Variants of a minibinder against RidA

A histidine, able both to pack against side chains and to form hydrogen bonds, sits on a largely helical face of the target, the enamine deaminase RidA. It shares this site with alanine, valine and leucine side chains and with several charged residues.

Target sequence: MADREIIVPESMRAIVERAGYAPAVRVGEIVYVVGQVGRTPDLQVIEDPAEQFAAAWENVRIVLEAAGCGFADMVDVTTYHVGMARHMDVFRKVKNHLVPREGYAWTRIGVSELAHPGLLVEIKCVAHCPGR

Starting binder, 77 residues: SRYDKLSPSEKKQVDKDVEYAKKEVRKRGDPNDKDPQIFLFKFKFKGDDGKDIEVRIFIILHPKGSLFVLPFIKRLQ

This is the structural model for those sequences.
């Protein structure tokens, strides 16, 4: 029976204590990353779309790094977008500079809103991270 | 590795790399482009312990000319 491990980046400990959620859960070699959004460490929504998208990806990277892995280890990526038709070109530009273009299954979904006003993207992923 | 964990001399070199990257963006960017322009720069230097430090600098040039800069720092083996 595979044990589960809660993954908490040092920079996210205060958030976890307040919100009661796990940034990621490892089961064996598989890491499930909770949806990450483009916010500052102080939980402020970043208003500029390109900066928000970069921050959302950076938050994913931080969680993966805490699990001992990185973007190259992602196998399944789901992104939820507010205003997808308007923002996708910029989202792709940012992603193409930060994240490998391939090696994972990517699903994009338009939604009417996310948890807080001003959020334009939420990024959820699953990674294969052989133990270290 | 993060900027906060760098020595003063290592921070100084990263700062020089960031300033160089910002100047390059201002040369290469079109200030009249209606869309954000995105650049990635990669630098490498020897840290105080003799091991390589890789610096990747992600820059957004906004349509009105402002820059958003996000450095990624990795201490290599």
């Amino acid at each position: 029976m595979a044990d589960r491990e809660i993954i908490v980046p040092e920079s996210m400990r205060a958030i976890v204590e307040r919100a009661g959620y796990a940034p990621a859960v490892r089961v064996g070699e598989i890491v499930y990353v909770v949806g990450q959004v483009g916010r500052t460490p102080d939980l402020q929504v970043i208003e500029d779309p390109a900066e928000q998208f970069a921050a959302a990806w950076e938050n994913v990277r931080i969680v993966l790094e805490a699990a001992g892995c990185g973007f190259a280890d992602m196998v399944d990526v789901t992104t939820y977008h507010v205003g997808m038709a308007r923002h996708m070109d910029v989202f792709r530009k940012v992603k193409n500079h930060l994240v490998p273009r391939e090696g994972y299954a990517w699903t994009r979904i338009g939604v009417s809103e996310l948890a807080h006003p001003g959020l334009l993207v939420e990024i959820k992923c699953v990674a294969h991270c052989p133990g270290r | 590795s993060r900027y906060d964990k760098l020595s003063p001399s290592e921070k100084k070199q990263v700062d020089k790399d960031v300033e160089y990257a910002k100047k390059e963006v201002r040369k290469r960017g079109d200030p009249n482009d209606k869309d954000p322009q995105i650049f990635l720069f990669k630098f490498k230097f020897k840290g105080d312990d003799g091991k390589d430090i890789e610096v990747r600098i992600f820059i957004i040039l906004h349509p009105k000319g402002s820059l958003f800069v996000l450095p990624f720092i990795k201490r290599l083996q």

All structures and binding changes described here are computational predictions, not observations. The binder meets the site mainly through three strands. Each round mutates the baseline, the best design so far, and mutations are carried forward only where stated.

Round 1 combines F58S and H62K on the binder's second strand. Phe58 rests against the target's Ala54, Val94, His97 and Leu98, while His62 packs against and hydrogen-bonds to target Glu51. If both mutations are made, the binder is predicted to bind far worse. No reliable complex emerges. Serine probably leaves the nonpolar patch uncovered, and flexible lysine may not reproduce the histidine's fit, but the effects cannot be separated.

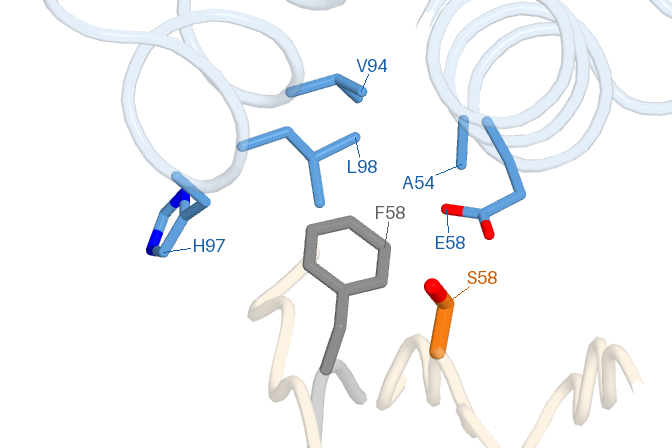
F58S, with the old side chain in gray, the new one in orange, and target Ala54, Glu58, Val94, His97 and Leu98 in blue. These views use one predicted model apiece and draw its polar contacts as dashes; a bond that most other predictions lack is treated as absent in the text.

Round 2 makes F68H on the third strand, where Phe68 lies against target Glu51. For the binder carrying F68H, modelled association is strongly disfavored relative to the baseline, and its placement becomes uncertain. Although histidine could hydrogen-bond to a glutamate, this position seems to need a larger, less polar ring, perhaps to cover the glutamate's methylene groups.

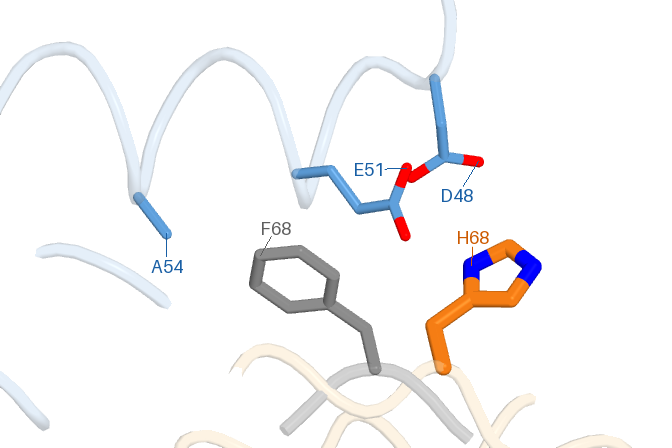
F68H beside target Asp48, Glu51 and Ala54.

Round 3 makes F58R, replacing the binder ring that covers target Ala54, Val94, His97 and Leu98. In silico, this should lower affinity sharply. No dependable binding mode is found, plausibly because a charged group is costly to bury on so nonpolar a surface.

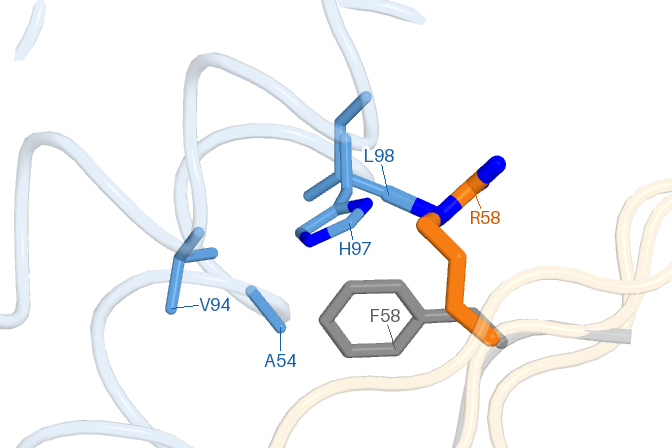
F58R among target Ala54, Val94, His97 and Leu98.

Round 4 pairs F58W, over the same patch, with F72L on the third strand, where Phe72 contacts target Glu58 and Leu98. The double mutant shows greatly diminished predicted binding and cannot be placed with confidence. Both replacements are hydrophobic, so shape may matter: tryptophan could crowd the patch, though leucine may share the blame.

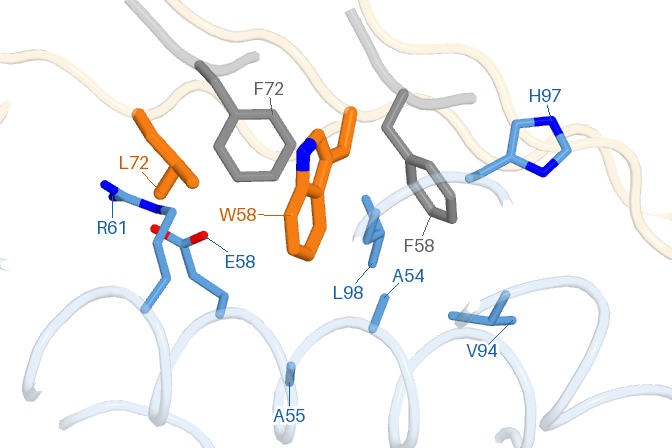
F58W and F72L near target Ala54, Glu58, Arg61, Val94, His97 and Leu98.

Round 5 makes F72Q alone, exchanging the ring against target Glu58 and Leu98 for an amide. The computed effect on binding is strongly positive, and F72Q enters the baseline. Binder Gln72 hydrogen-bonds to target Glu58 and leans on target Arg61. This charged part of the site probably suits a polar partner better than a ring that shields the carboxylate without donating a hydrogen bond.

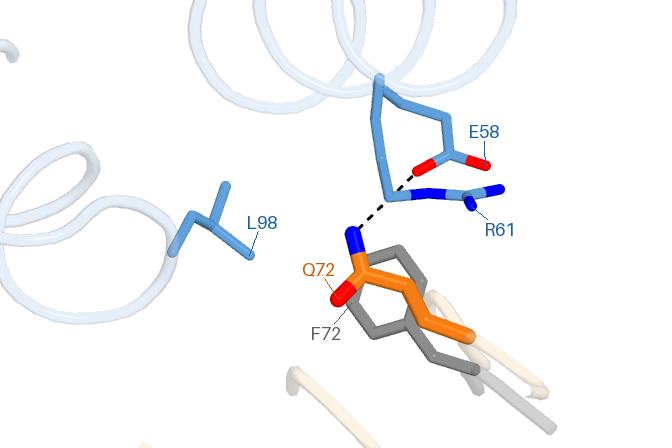
F72Q with target Glu58, Arg61 and Leu98.

Round 6 introduces I38V and I73T. On the binder's first strand, Ile38 contacts target Lys93, Val94 and His97 and makes a backbone hydrogen bond to that histidine; third-strand Ile73 only grazes target Glu65. Once both are in the sequence, affinity is expected to be lower. Binder Val38 still packs against Lys93 and His97 but loses Val94 and the hydrogen bond. Binder Thr73 finds no lasting partner, and Gln72 leaves target Arg61. The shorter valine may underfill its space, although its effect is not isolated.

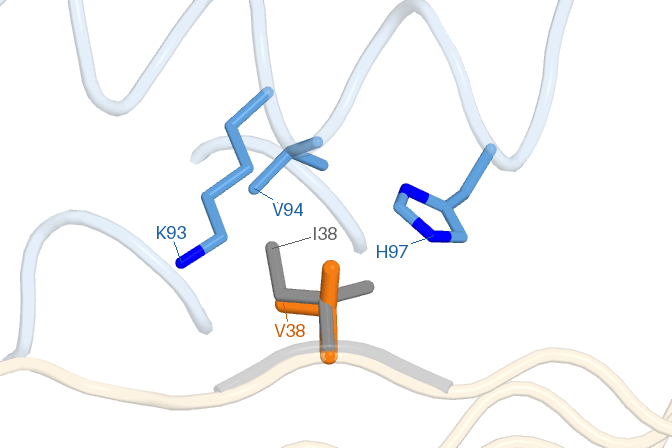
I38V against target Lys93, Val94 and His97.

Round 7 joins R2K and R56F. Arg2, in a binder loop, packs against target Glu65 and forms a salt bridge with it, while second-strand Arg56 hydrogen-bonds to the backbone of target His97. If these mutations are made, predicted binding is far worse. With no trustworthy complex, contacts cannot explain the loss. Lysine conserves the charge, so a rigid ring at position 56 is the more drastic change, but not a proven cause.

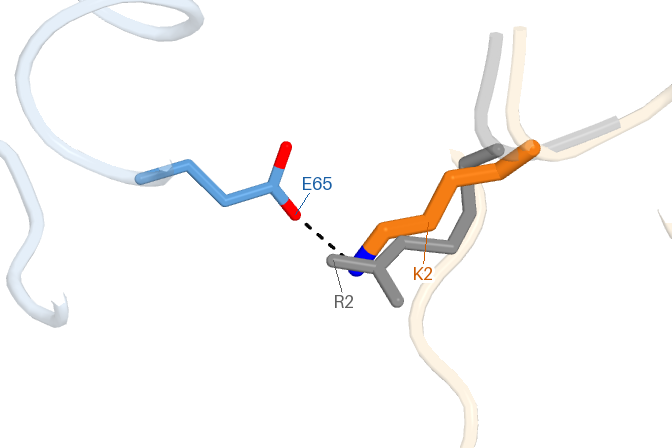
R2K beside target Glu65.

Round 8 combines R2E, reversing the binder charge paired with target Glu65, and F68V, removing the ring on target Glu51. For this binder, computed association is heavily disfavored relative to the baseline, and no clear docking arrangement results. Charge repulsion is possible, but lost ring packing would also agree with the response to F68H.

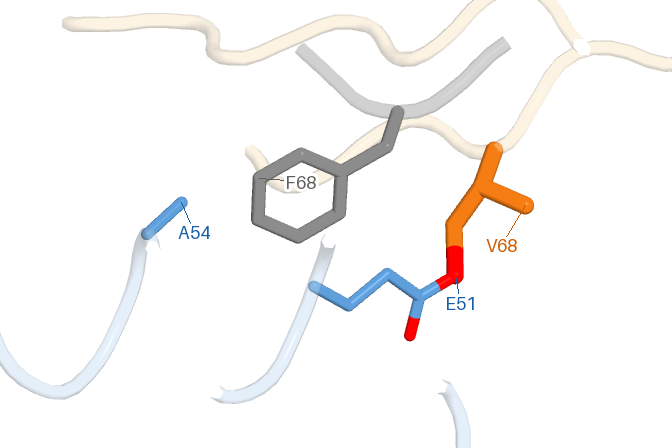
F68V next to target Glu51 and Ala54.

Round 9 makes R56E and L70V. Binder Arg56 bonds to the backbone of target His97, and third-strand Leu70 lies on target Glu58. In silico, the pair should lower affinity substantially. Neither new residue holds a contact, and binder Gln72 loses target Arg61, although binder Pro36 gains packing on target Ala50 and Val90. Glutamate cannot donate the arginine's hydrogen bond, and valine is probably too short to replace leucine; either could contribute.

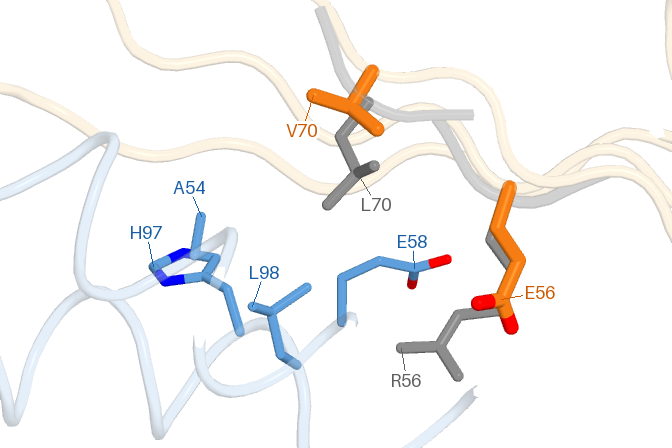
L70V and R56E with target Ala54, Glu58, His97 and Leu98.

Round 10 pairs L40N with R56K. Both binder positions meet target His97, first-strand Leu40 by packing and Arg56 by a hydrogen bond. In this mutant, predicted binding is roughly preserved, and the baseline stands. Binder Lys56 disengages, while Asn40 packs against the histidine and bonds to its backbone. The new hydrogen bond may compensate for the lost one.

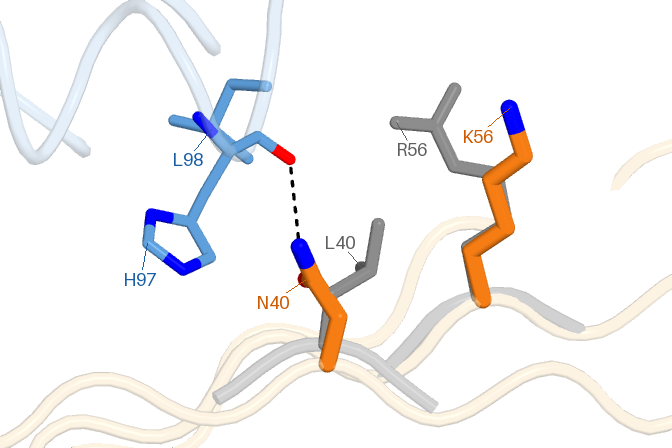
L40N and R56K near target His97 and Leu98.

Round 11 introduces I38Y and H62F. Binder Ile38 sits among target Lys93, Val94 and His97, and binder His62 bonds to target Glu51. The modelled effect on binding is strongly negative, leaving no credible bound structure. Tyrosine may be too bulky for the isoleucine's space, and phenylalanine cannot supply the histidine's hydrogen bond, so both are plausible causes.

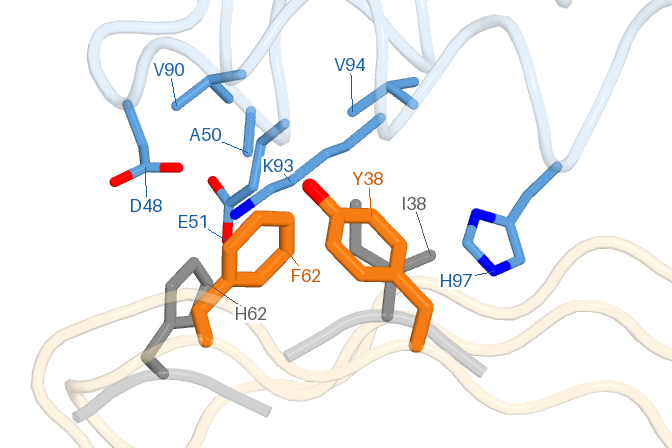
I38Y and H62F with target Ala50, Glu51, Lys93, Val94 and His97.

Round 12 alters binder loops with P36I and K64N. The backbone of Pro36 hydrogen-bonds to target Lys93, whereas Lys64 has no persistent target contact. Once these are in the sequence, predicted affinity is higher, and both join the baseline. Binder Ile36 keeps the hydrogen bond and adds packing against Lys93, while binder Asn64 remains free. Elsewhere, the binder loses the Ile38 backbone bond and Leu40 packing to target His97, along with the contact from Phe58 to target Val94. Covering the lysine's aliphatic stem may outweigh these losses, but K64N could also contribute.

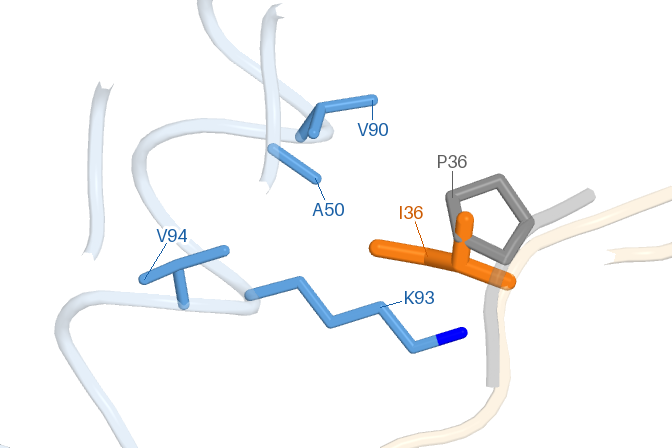
P36I near target Ala50, Val90, Lys93 and Val94.

Round 13 makes R56M, at a binder arginine that now only brushes target His97 and Leu98. If it is made, the binder is expected to bind about equally well, so the baseline is unchanged. Methionine makes no stable contact, and the arginine apparently had little to give in this background.

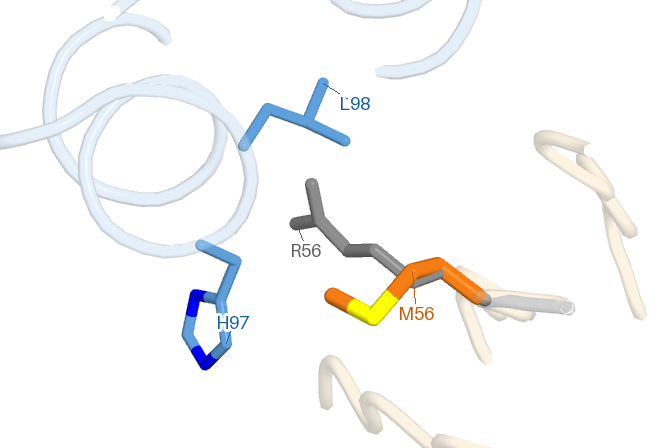
R56M beside target His97 and Leu98.

Round 14 makes F68R, where the binder's ring now covers target Glu51 and Ala54. For the binder carrying F68R, predicted association is strongly disfavored, with no well-defined complex. A nearby glutamate does not guarantee a useful salt bridge. As with histidine and valine here, the likely problem is the loss of a broad nonpolar face.

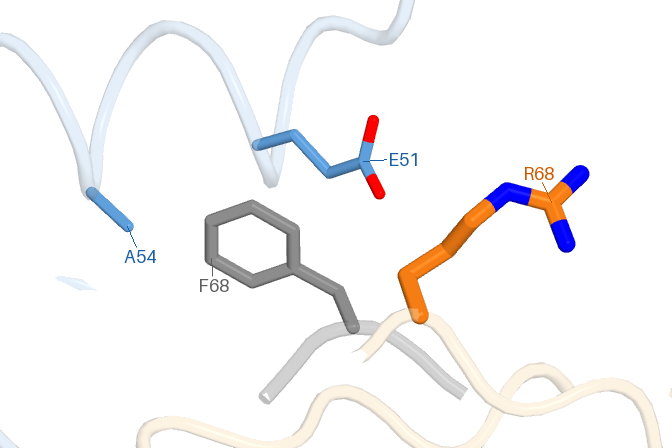
F68R with target Glu51 and Ala54.

Round 15 combines R2E and D33S in binder loops. Arg2 forms its salt bridge with target Glu65, and Asp33 has no regular target partner. In silico, the pair should leave affinity about the same, and it is not retained. Neither new residue engages the target. The salt bridge seems dispensable, which points toward F68V as the main liability in round 8, although the backgrounds differ.

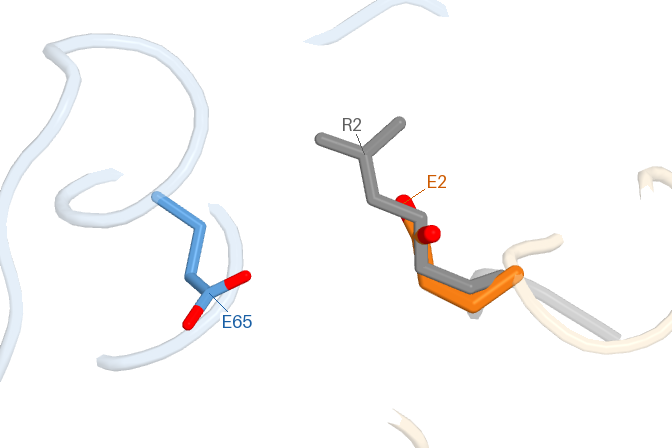
R2E near target Glu65.

Round 16 places L70N and I73Y on the third strand, where Leu70 rests on target Glu58 and Ile73 scarcely reaches target Glu65. The mutant's computed binding is greatly diminished. Binder Asn70 only skims Glu58, and Tyr73 holds no contact. Binder Gln72 gains packing on Glu58, but binder Phe58 loses target His97, and binder Arg56 approaches the like-charged target Arg61. Reduced packing at position 70 would fit round 9 too, though neither round isolates it.

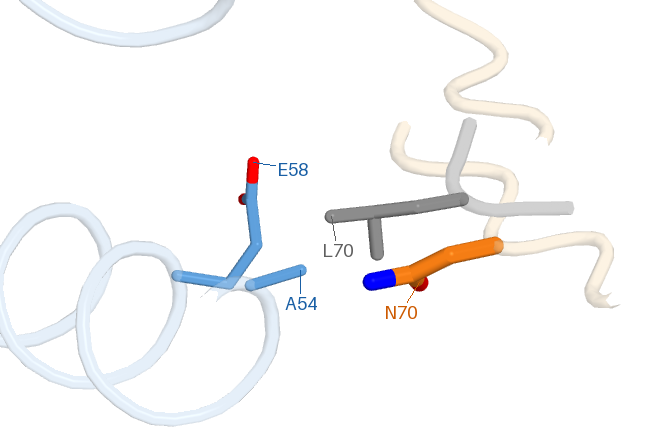
L70N beside target Ala54 and Glu58.

Round 17 brings together R2E and L40N. In the baseline, binder Arg2 pairs with target Glu65, and binder Leu40 makes only glancing contact with target His97. The predicted effect on binding is positive, and both mutations are carried forward. Binder Glu2 has no steady partner, while Asn40 hydrogen-bonds to the backbone of His97. Because R2E with D33S was neutral, the new bond is the likelier source of the gain. Unlike in round 10, it costs little leucine packing and comes without a change at position 56.

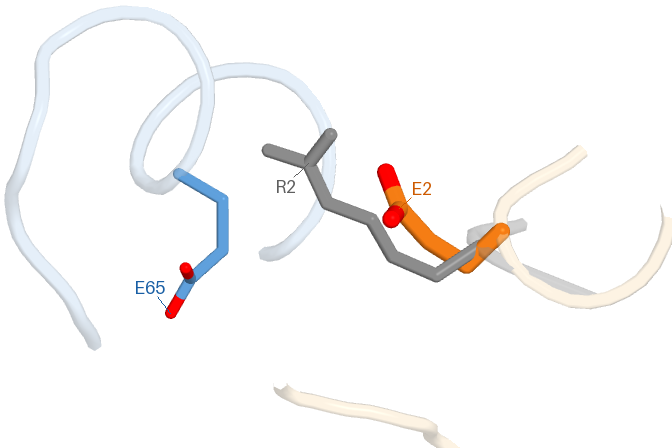
R2E shown with target Glu65.

Round 18 makes I38N and H62Y, replacing the binder isoleucine on target Lys93, Val94 and His97 and the binder histidine bonded to target Glu51. Once both are in the sequence, modelled affinity is much lower. The binder docks differently, with Asn38 disengaged and Tyr62 packing against and hydrogen-bonding to target His97. The replaced residues probably help hold the original orientation, and the new bond does not appear to make up for them.

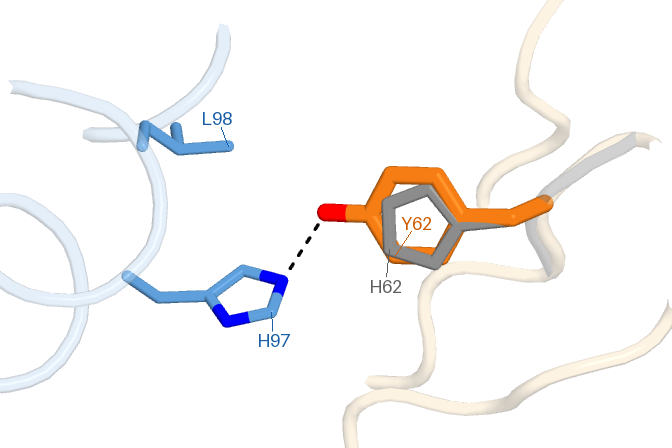
H62Y near target His97 and Leu98, with the old binder laid onto the new pose.

Round 19 makes the reversion Q72F, where the binder's glutamine bonds to target Glu58 and contacts target Arg61. If it is made, the binder is predicted to bind worse, and glutamine stays. Phe72 packs against target Glu58, Arg61 and Leu98 but offers no hydrogen bond. Together with round 5, this suggests that polar pairing matters more here than broader packing.

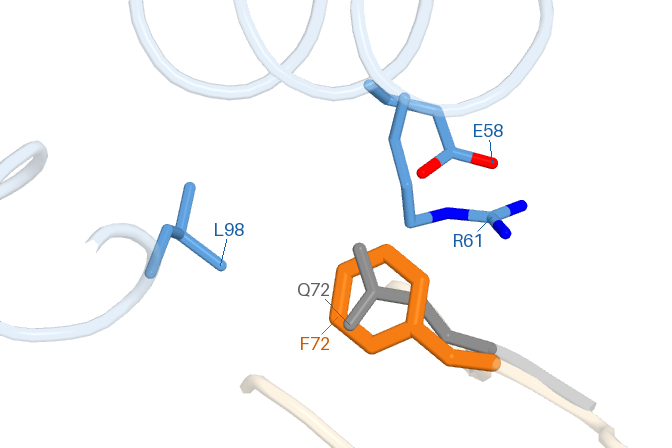
Q72F among target Glu58, Arg61 and Leu98.

The best design overall is that of round 17, which carries R2E, P36I, L40N, K64N and F72Q. It is predicted to bind far better than the start, and its interface is modelled with confidence.

Final sequence: SEYDKLSPSEKKQVDKDVEYAKKEVRKRGDPNDKDIQIFNFKFKFKGDDGKDIEVRIFIILHPNGSLFVLPQIKRLQ

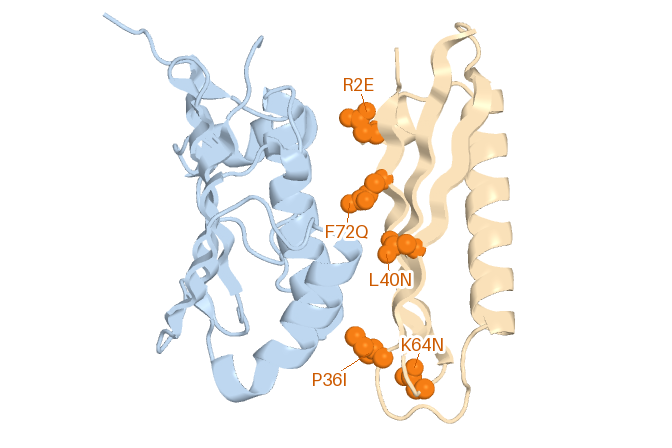
The whole final complex, with the target in pale blue, the binder in pale orange, and side chains that differ from the start as orange spheres.

The predictions favor a binder with a closely fitted nonpolar center. Its Phe58 covers target Ala54, His97 and Leu98, its Phe68 covers target Glu51 and Ala54, and its Ile38 fits against target Lys93, Val94 and His97. Further packing comes from binder Leu70 on target Glu58, binder Ile36 on target Lys93, and the unvaried binder Ile60 on target Ala50 and Glu51. Around this center, they favor hydrogen-bonding side chains: binder Gln72 for target Glu58, binder His62 for target Glu51, and binder Asn40 for the backbone of target His97. Single mutations support the choices at binder positions 58, 68 and 72, whereas those at 36, 38, 40, 62 and 70 rest on paired changes.

The binder's arginines at positions 2 and 56 appear replaceable in the later backgrounds. The predictions argue against charged or polar replacements for Phe58 and Phe68, against phenylalanine at position 72 and, less certainly, against resizing Ile38, shortening Leu70 or replacing His62.